Designing an antibody Fv against a DUF6455 family protein

This site posed a problem of mixed chemistry. On a DUF6455 family protein from Paracoccaceae, a helix and its neighbouring loops placed acidic side chains among tryptophans and small aliphatic residues. A binder had to cover the nonpolar surface while finding partners for any polar groups it buried.

Target sequence: MTHPLGDIRHHFMLSQSMAKVIGADLAHAVHEGRLSQQDWSDAVTRCRGCDWAQACEDWLVAQGEADAAAPATCANAALFRRLAS

Starting design: VH: QVQLVQSGAEVKETGESLNISCKVSGNISTNRRLSWVRQMPGNGLEWMGRINLVKGNTNYRPSFQGHVTISADKSTSTAYLQWRSLKASDTAMYYCARYLEEIDKETGTLTARAIWGQGTMVTVSS VL: EIVMTQSPLTLPVTPGAPASISCRSSQSLLALGGRSLLDWYLQKPGQSPQLLIYLGSKRASGVPDRFSGSGSGTDFTLKISRVEAEDVGVYYCMQRLKGEDFGQGTRLEIK

Residues are numbered sequentially along each chain, rather than by an antibody numbering scheme. Binder residues carry the label VH or VL, and unlabelled residues belong to the target. All structures and binding outcomes here came from computation, and none was measured. Each step was compared with the working design, the highest-ranking one up to that point.

Step 1. VL p.Arg35Ile ranked lower than the starting design. In CDR-L1, VL Arg35 had formed a salt bridge with Asp58 on the target helix. Isoleucine could offer no such charge pairing, which may have been the cost, but the mutant gave no reliable pose in which to check. The starting design was kept.

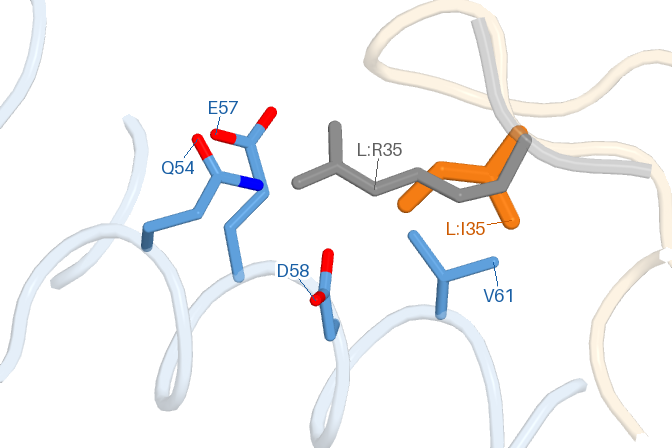
VL p.Arg35Ile near Glu57, Asp58 and Val61, with the old side chain gray, the new one orange and target residues blue. In every panel, a dashed line is a polar contact in that particular model; the discussion ignores those that don't recur across predictions.

Step 2. VH p.Leu110Tyr ranked higher and became the working design. The CDR-H3 leucine had rested against Asp58 and Trp59, and tyrosine extended that coverage to Ala55 and Ala62. Its broad ring probably suited the shallow surface left by these small side chains. Elsewhere, VH Thr30 gained a hydrogen bond to Trp59 and VH Arg33 one to the Asp67 backbone, while VH Glu101 lost its backbone hydrogen bond to Trp59 and its contact with Ala62.

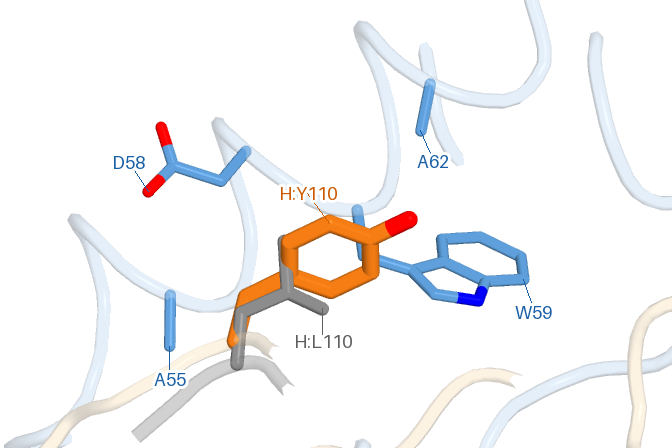
VH p.Leu110Tyr with Ala55, Asp58, Trp59 and Ala62.

Step 3. With VL p.Leu55Tyr, the design ranked far lower. This CDR-L2 leucine had lain against Asp58 and Ala62. No trustworthy pose emerged for the mutant, so contacts could not explain the drop, although a rigid ring may have been too large so near the helix. Leucine stayed.

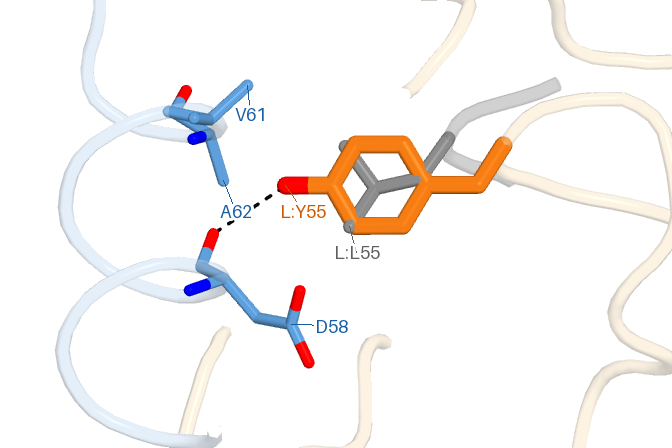
VL p.Leu55Tyr with Asp58, Val61 and Ala62.

Step 4. VH p.Gly108Arg ranked higher and was carried forward. The glycine in CDR-H3 had only grazed Trp52 and Ala55. Arginine packed against Asp51 and Trp52 and formed a salt bridge with Asp51. The likely benefit was twofold: a long side chain to cover the tryptophan, ending in a positive charge to meet the loop's carboxylate.

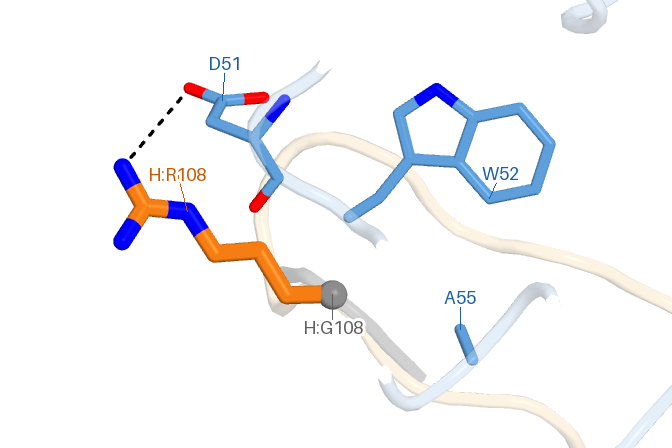
VH p.Gly108Arg with Asp51, Trp52 and Ala55.

Step 5. VH p.Lys105Pro left the ranking about level. Lysine at this CDR-H3 position had touched Trp52 and Thr73, whereas proline touched only Thr73. Neither the charge nor the extra tryptophan contact appeared to matter much, and the working design kept its lysine.

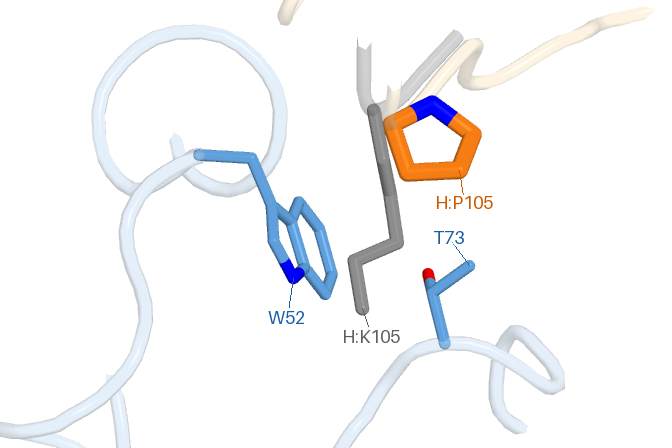
VH p.Lys105Pro with Trp52 and Thr73.

Step 6. The design with VH p.Ser29Ala ranked lower and was set aside. The CDR-H1 serine had made no consistent contact with the target, and alanine merely brushed Ala69. Next door, however, VH Thr30 lost its hydrogen bond and packing with Trp59 and its backbone hydrogen bond with Ala69. VH Arg33 and VH Asn52 gained hydrogen bonds to the target backbone, apparently without compensating. Serine may have helped indirectly, by shaping the loop.

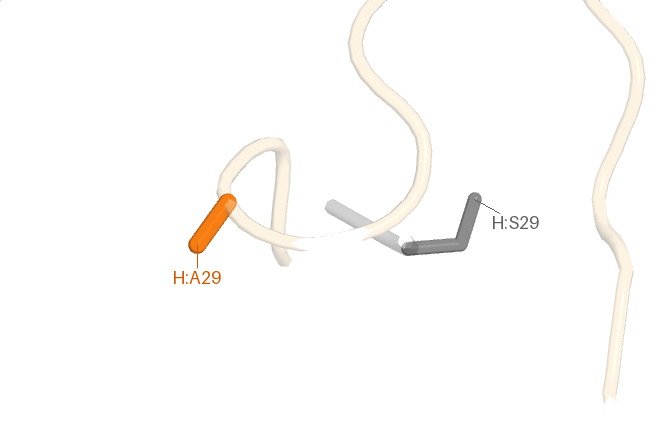
VH p.Ser29Ala, with the old binder laid onto the new pose and no target residue close enough to be drawn.

Step 7. VL p.Arg35Ile, now made in the design carrying VH Tyr110 and VH Arg108, ranked lower. This time a pose was available: isoleucine packed against Asp58 and Val61, and the arginine's salt bridge to Asp58 was gone. In these surroundings, nonpolar contact seemed a poor exchange for the charge pair. Arginine was retained.

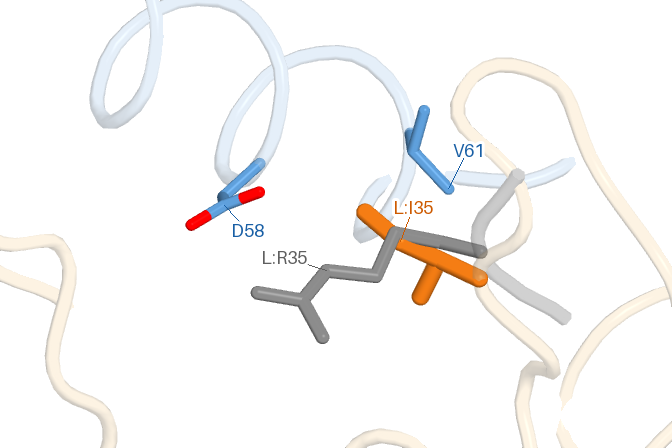
VL p.Arg35Ile with Asp58 and Val61.

Step 8. VH p.Lys55Leu ranked lower and was dropped. From CDR-H2, the lysine had formed a salt bridge with Asp67, a residue that leucine scarcely reached. This acidic loop position probably called for both the length and the positive charge of lysine.

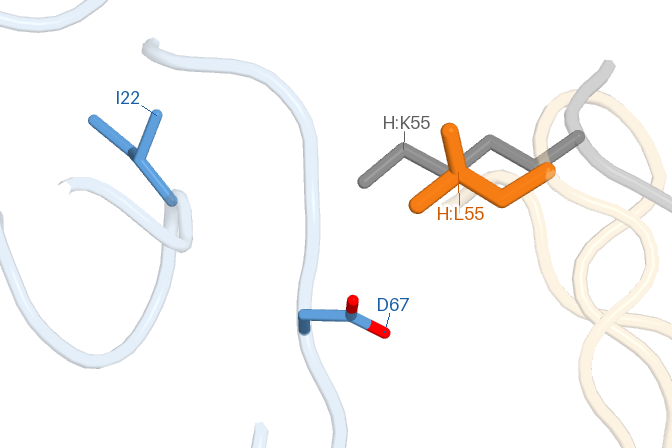
VH p.Lys55Leu with Ile22 and Asp67.

Step 9. Together, VH p.Thr30Ile and VL p.Gly33Ser ranked lower, and neither was kept. VH Thr30 had packed against and hydrogen-bonded with both Trp59 and Ala69; isoleucine, similarly branched but lacking a hydroxyl, kept only a faint touch on Ala69. In CDR-L1, serine packed against Glu57 but lost the backbone hydrogen bond that glycine had made to it. Either loss could have mattered, and a new salt bridge from VH Arg32 to Asp67 did not rescue the pair.

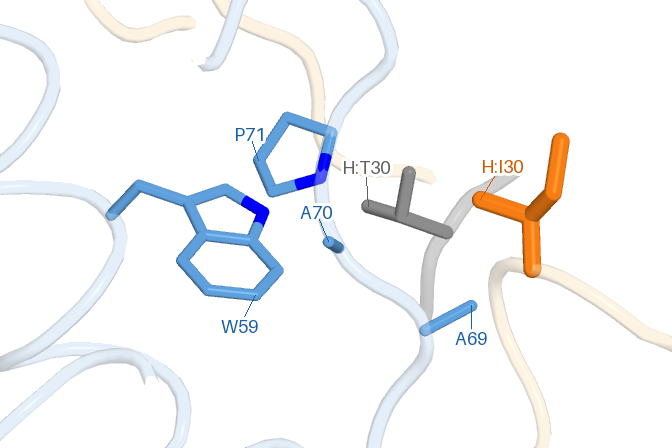
VH p.Thr30Ile with Trp59, Ala69 and Pro71.

Step 10. The combination of VH p.Ile103Gln and VL p.Leu32Thr ranked far lower and was discarded. In CDR-H3, isoleucine had contacted Trp52, Trp59 and Pro71. Glutamine kept both tryptophans and added a hydrogen bond to Thr73, but lost Pro71. In CDR-L1, leucine had packed against Met13 and Glu57, while the shorter threonine only skimmed Glu57 and Val61. VH Thr30 also lost its bonds to Trp59 and Ala69. Making two hydrophobic contact residues polar was plausibly costly, though their shares could not be separated.

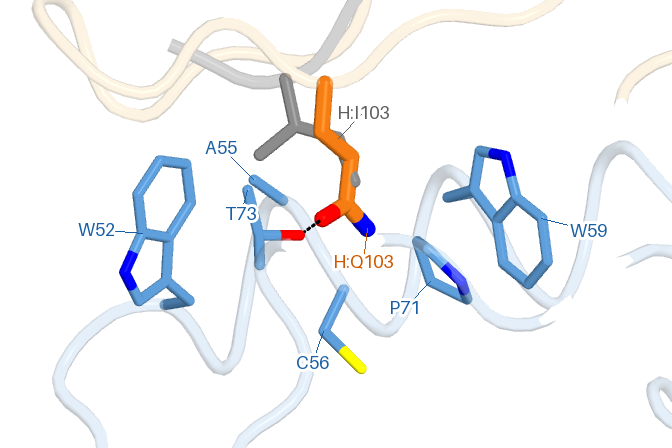
VH p.Ile103Gln with Trp52, Trp59, Pro71 and Thr73.

Step 11. VH p.Glu101Ile ranked far lower, so glutamate stayed. This CDR-H3 residue had packed against Trp59 and hydrogen-bonded to Gln63. Isoleucine touched Trp59 and Ala62 but could not make that bond, and VH Thr30 lost its bonds to Trp59 and Ala69. Despite a new salt bridge between VH Arg50 and Glu65, the result suggested that the polar link to Gln63 helped seat the heavy chain.

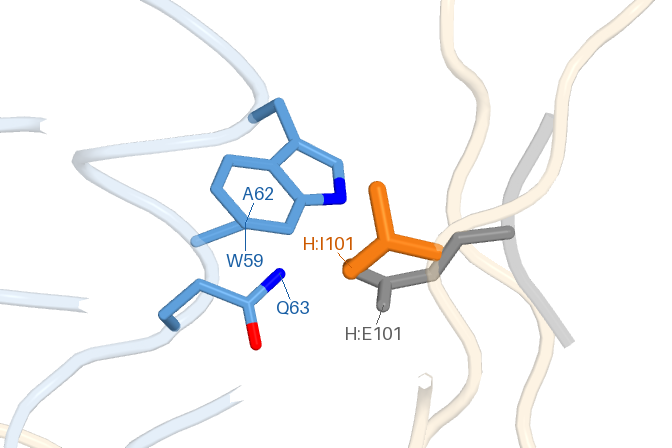
VH p.Glu101Ile with Trp59, Ala62 and Gln63.

Step 12. Pairing VH p.Thr30Trp with VH p.Asn57Ile gave a design that ranked lower and went no further. Tryptophan packed against Trp59 and Pro71 but made neither of the threonine's hydrogen bonds. In CDR-H2, asparagine had been in slight contact with Asp67, and isoleucine found no regular partner. Backbone-directed bonds from VH Arg33 to Asp67 and VL Leu97 to Glu65 also disappeared. Lost hydrogen bonding was a reasonable explanation, but neither mutation was tested alone.

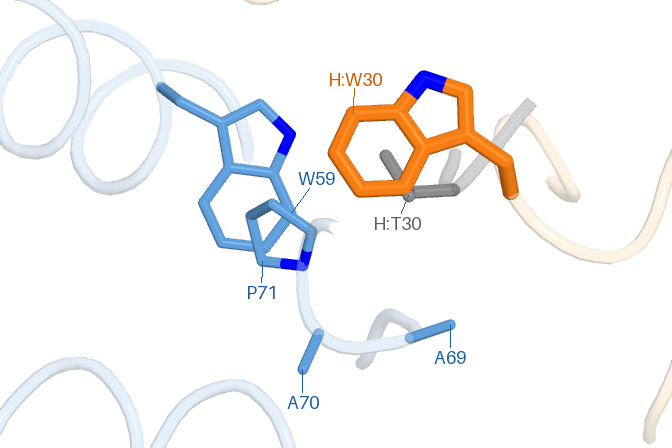
VH p.Thr30Trp with Trp59, Ala69 and Pro71.

Step 13. VH p.Glu101Phe ranked far lower and was not adopted. The ring packed against Trp59, Ala62 and Gln63, a wider footprint than glutamate's, yet the hydrogen bond to Gln63 was missing and VH Thr30 again lost its bonds. Aliphatic and aromatic replacements had now behaved alike, pointing to a need for polar chemistry here.

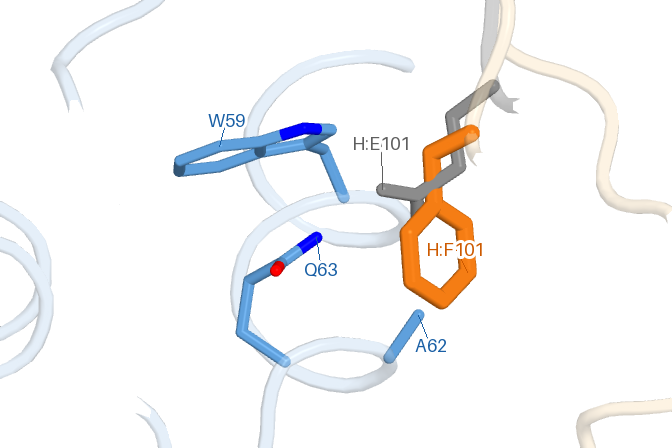
VH p.Glu101Phe with Trp59, Ala62 and Gln63.

Step 14. On its own, VL p.Gly33Lys ranked lower. Lysine packed against Glu57 without forming a salt bridge. As with serine in step 9, the glycine's backbone hydrogen bond to Glu57 was lost, and so was the contact between VL Leu32 and Glu57. Glycine, which was kept, may have allowed a loop shape that side chains disturbed.

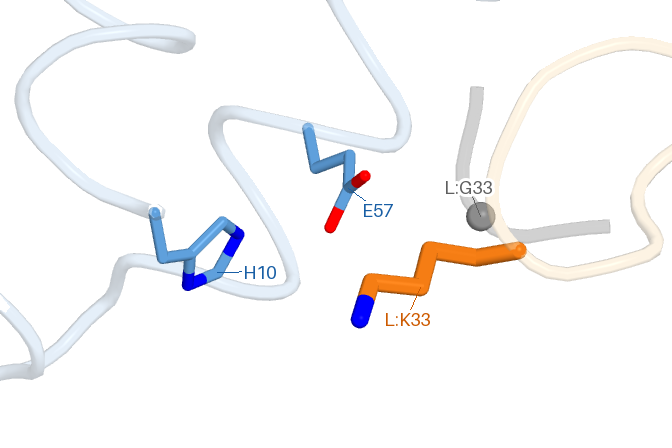
VL p.Gly33Lys with His10 and Glu57.

Step 15. VH p.Arg33Lys with VH p.Tyr110His ranked lower, leaving the working design unchanged. In CDR-H1, arginine had hydrogen-bonded to Gln63 and the Asp67 backbone while packing against Ala66. Lysine kept Ala66 and bonded to the Gln63 backbone, but lost Asp67. Histidine covered Ala55, Asp58 and Trp59 without reaching Ala62 as tyrosine had. Each replacement thus engaged less of the target, and either might have caused the decline.

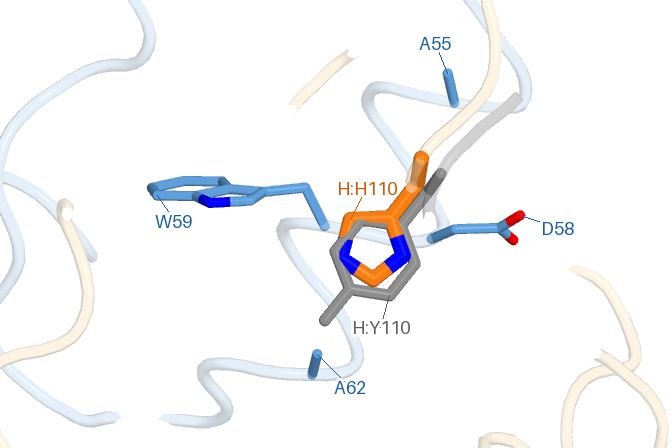
VH p.Tyr110His with Ala55, Asp58, Trp59 and Ala62.

Step 16. After VL p.Arg96Trp, the design ranked far lower, and arginine was kept. From CDR-L3, it had hydrogen-bonded to the Ala62 backbone near the end of the helix, where exposed carbonyls tend to welcome positively charged donors. Tryptophan only packed against Ala62. The lost bond probably contributed, as may the accompanying shifts at VH Thr30 and VH Arg33.

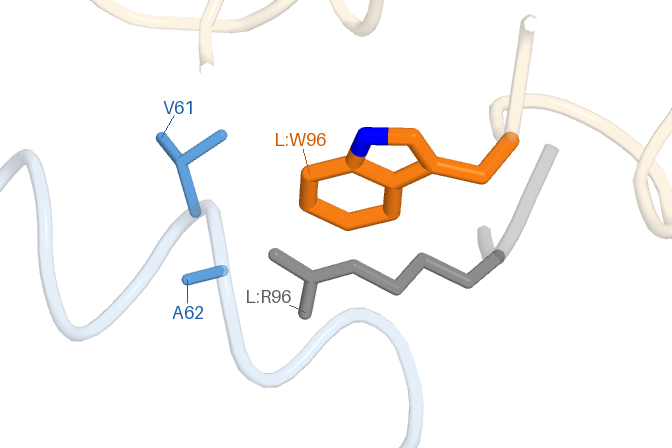
VL p.Arg96Trp with Val61 and Ala62.

Step 17. VL p.Arg35Ile with VL p.Leu37Ser ranked higher and became the working design. Isoleucine gave up the Asp58 salt bridge and packed against Glu57, Asp58 and Val61. VL Leu37 had contacted Val61 and Ala62, whereas serine hardly touched Val61. New packing joined VL Leu32 to Leu60, VL Lys58 to Asp58 and VL Arg96 to Ala62, while VH Lys105 left Trp52. Since the isoleucine alone had ranked lower in step 7, the smaller neighbour may have let the light chain settle closer. Serine was never tested alone, so whether it needed the isoleucine remained unknown.

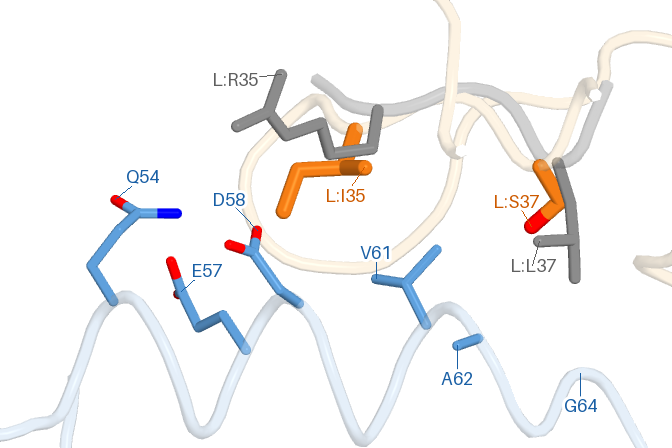
VL p.Arg35Ile and VL p.Leu37Ser with Glu57, Asp58, Val61 and Ala62.

The best design overall carried VH p.Gly108Arg, VH p.Leu110Tyr, VL p.Arg35Ile and VL p.Leu37Ser. It ranked far higher than the start, and its interface was predicted with moderate confidence.

Final design: VH: QVQLVQSGAEVKETGESLNISCKVSGNISTNRRLSWVRQMPGNGLEWMGRINLVKGNTNYRPSFQGHVTISADKSTSTAYLQWRSLKASDTAMYYCARYLEEIDKETRTYTARAIWGQGTMVTVSS VL: EIVMTQSPLTLPVTPGAPASISCRSSQSLLALGGISSLDWYLQKPGQSPQLLIYLGSKRASGVPDRFSGSGSGTDFTLKISRVEAEDVGVYYCMQRLKGEDFGQGTRLEIK

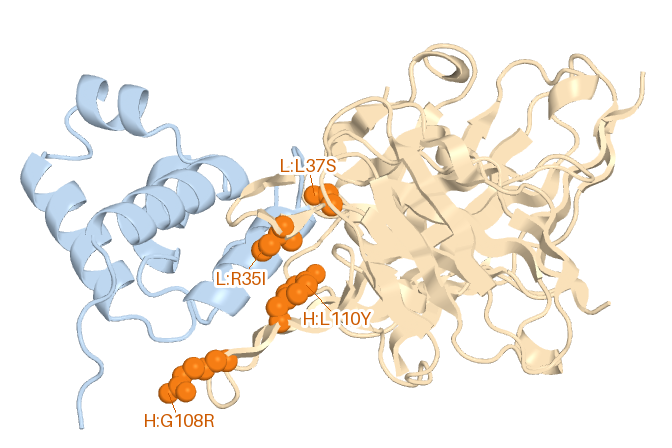
The whole final complex, with the target pale blue, the binder pale orange and side chains that differ from the start as orange spheres.

For this target, the predictions favored broad packing along the helix, with precise polar contacts around it. The nonpolar core used an aromatic ring at VH 110 across Ala55, Trp59 and Ala62, VH Ile103 against the tryptophans and Pro71, and leucines at VL 32 and VL 55. Positive side chains met the aspartates: VH Arg108 at Asp51, VH Lys55 at Asp67 and VL Lys58 at Asp58. Hydrogen bonds from VH Glu101 to Gln63 and VL Arg96 to the Ala62 backbone appeared especially important. VH Ser29 and VL Gly33 were best left alone, as were VH Thr30, VH Arg33, VH Ile103 and VL Leu32, though those four were changed only in pairs.

The predictions argued against trading those polar anchors for hydrophobic bulk, placing tyrosine at VL 55, or disturbing the contacts of VH Thr30. Isoleucine at VL 35 was favored only alongside the small serine at VL 37, so those two positions were best judged together.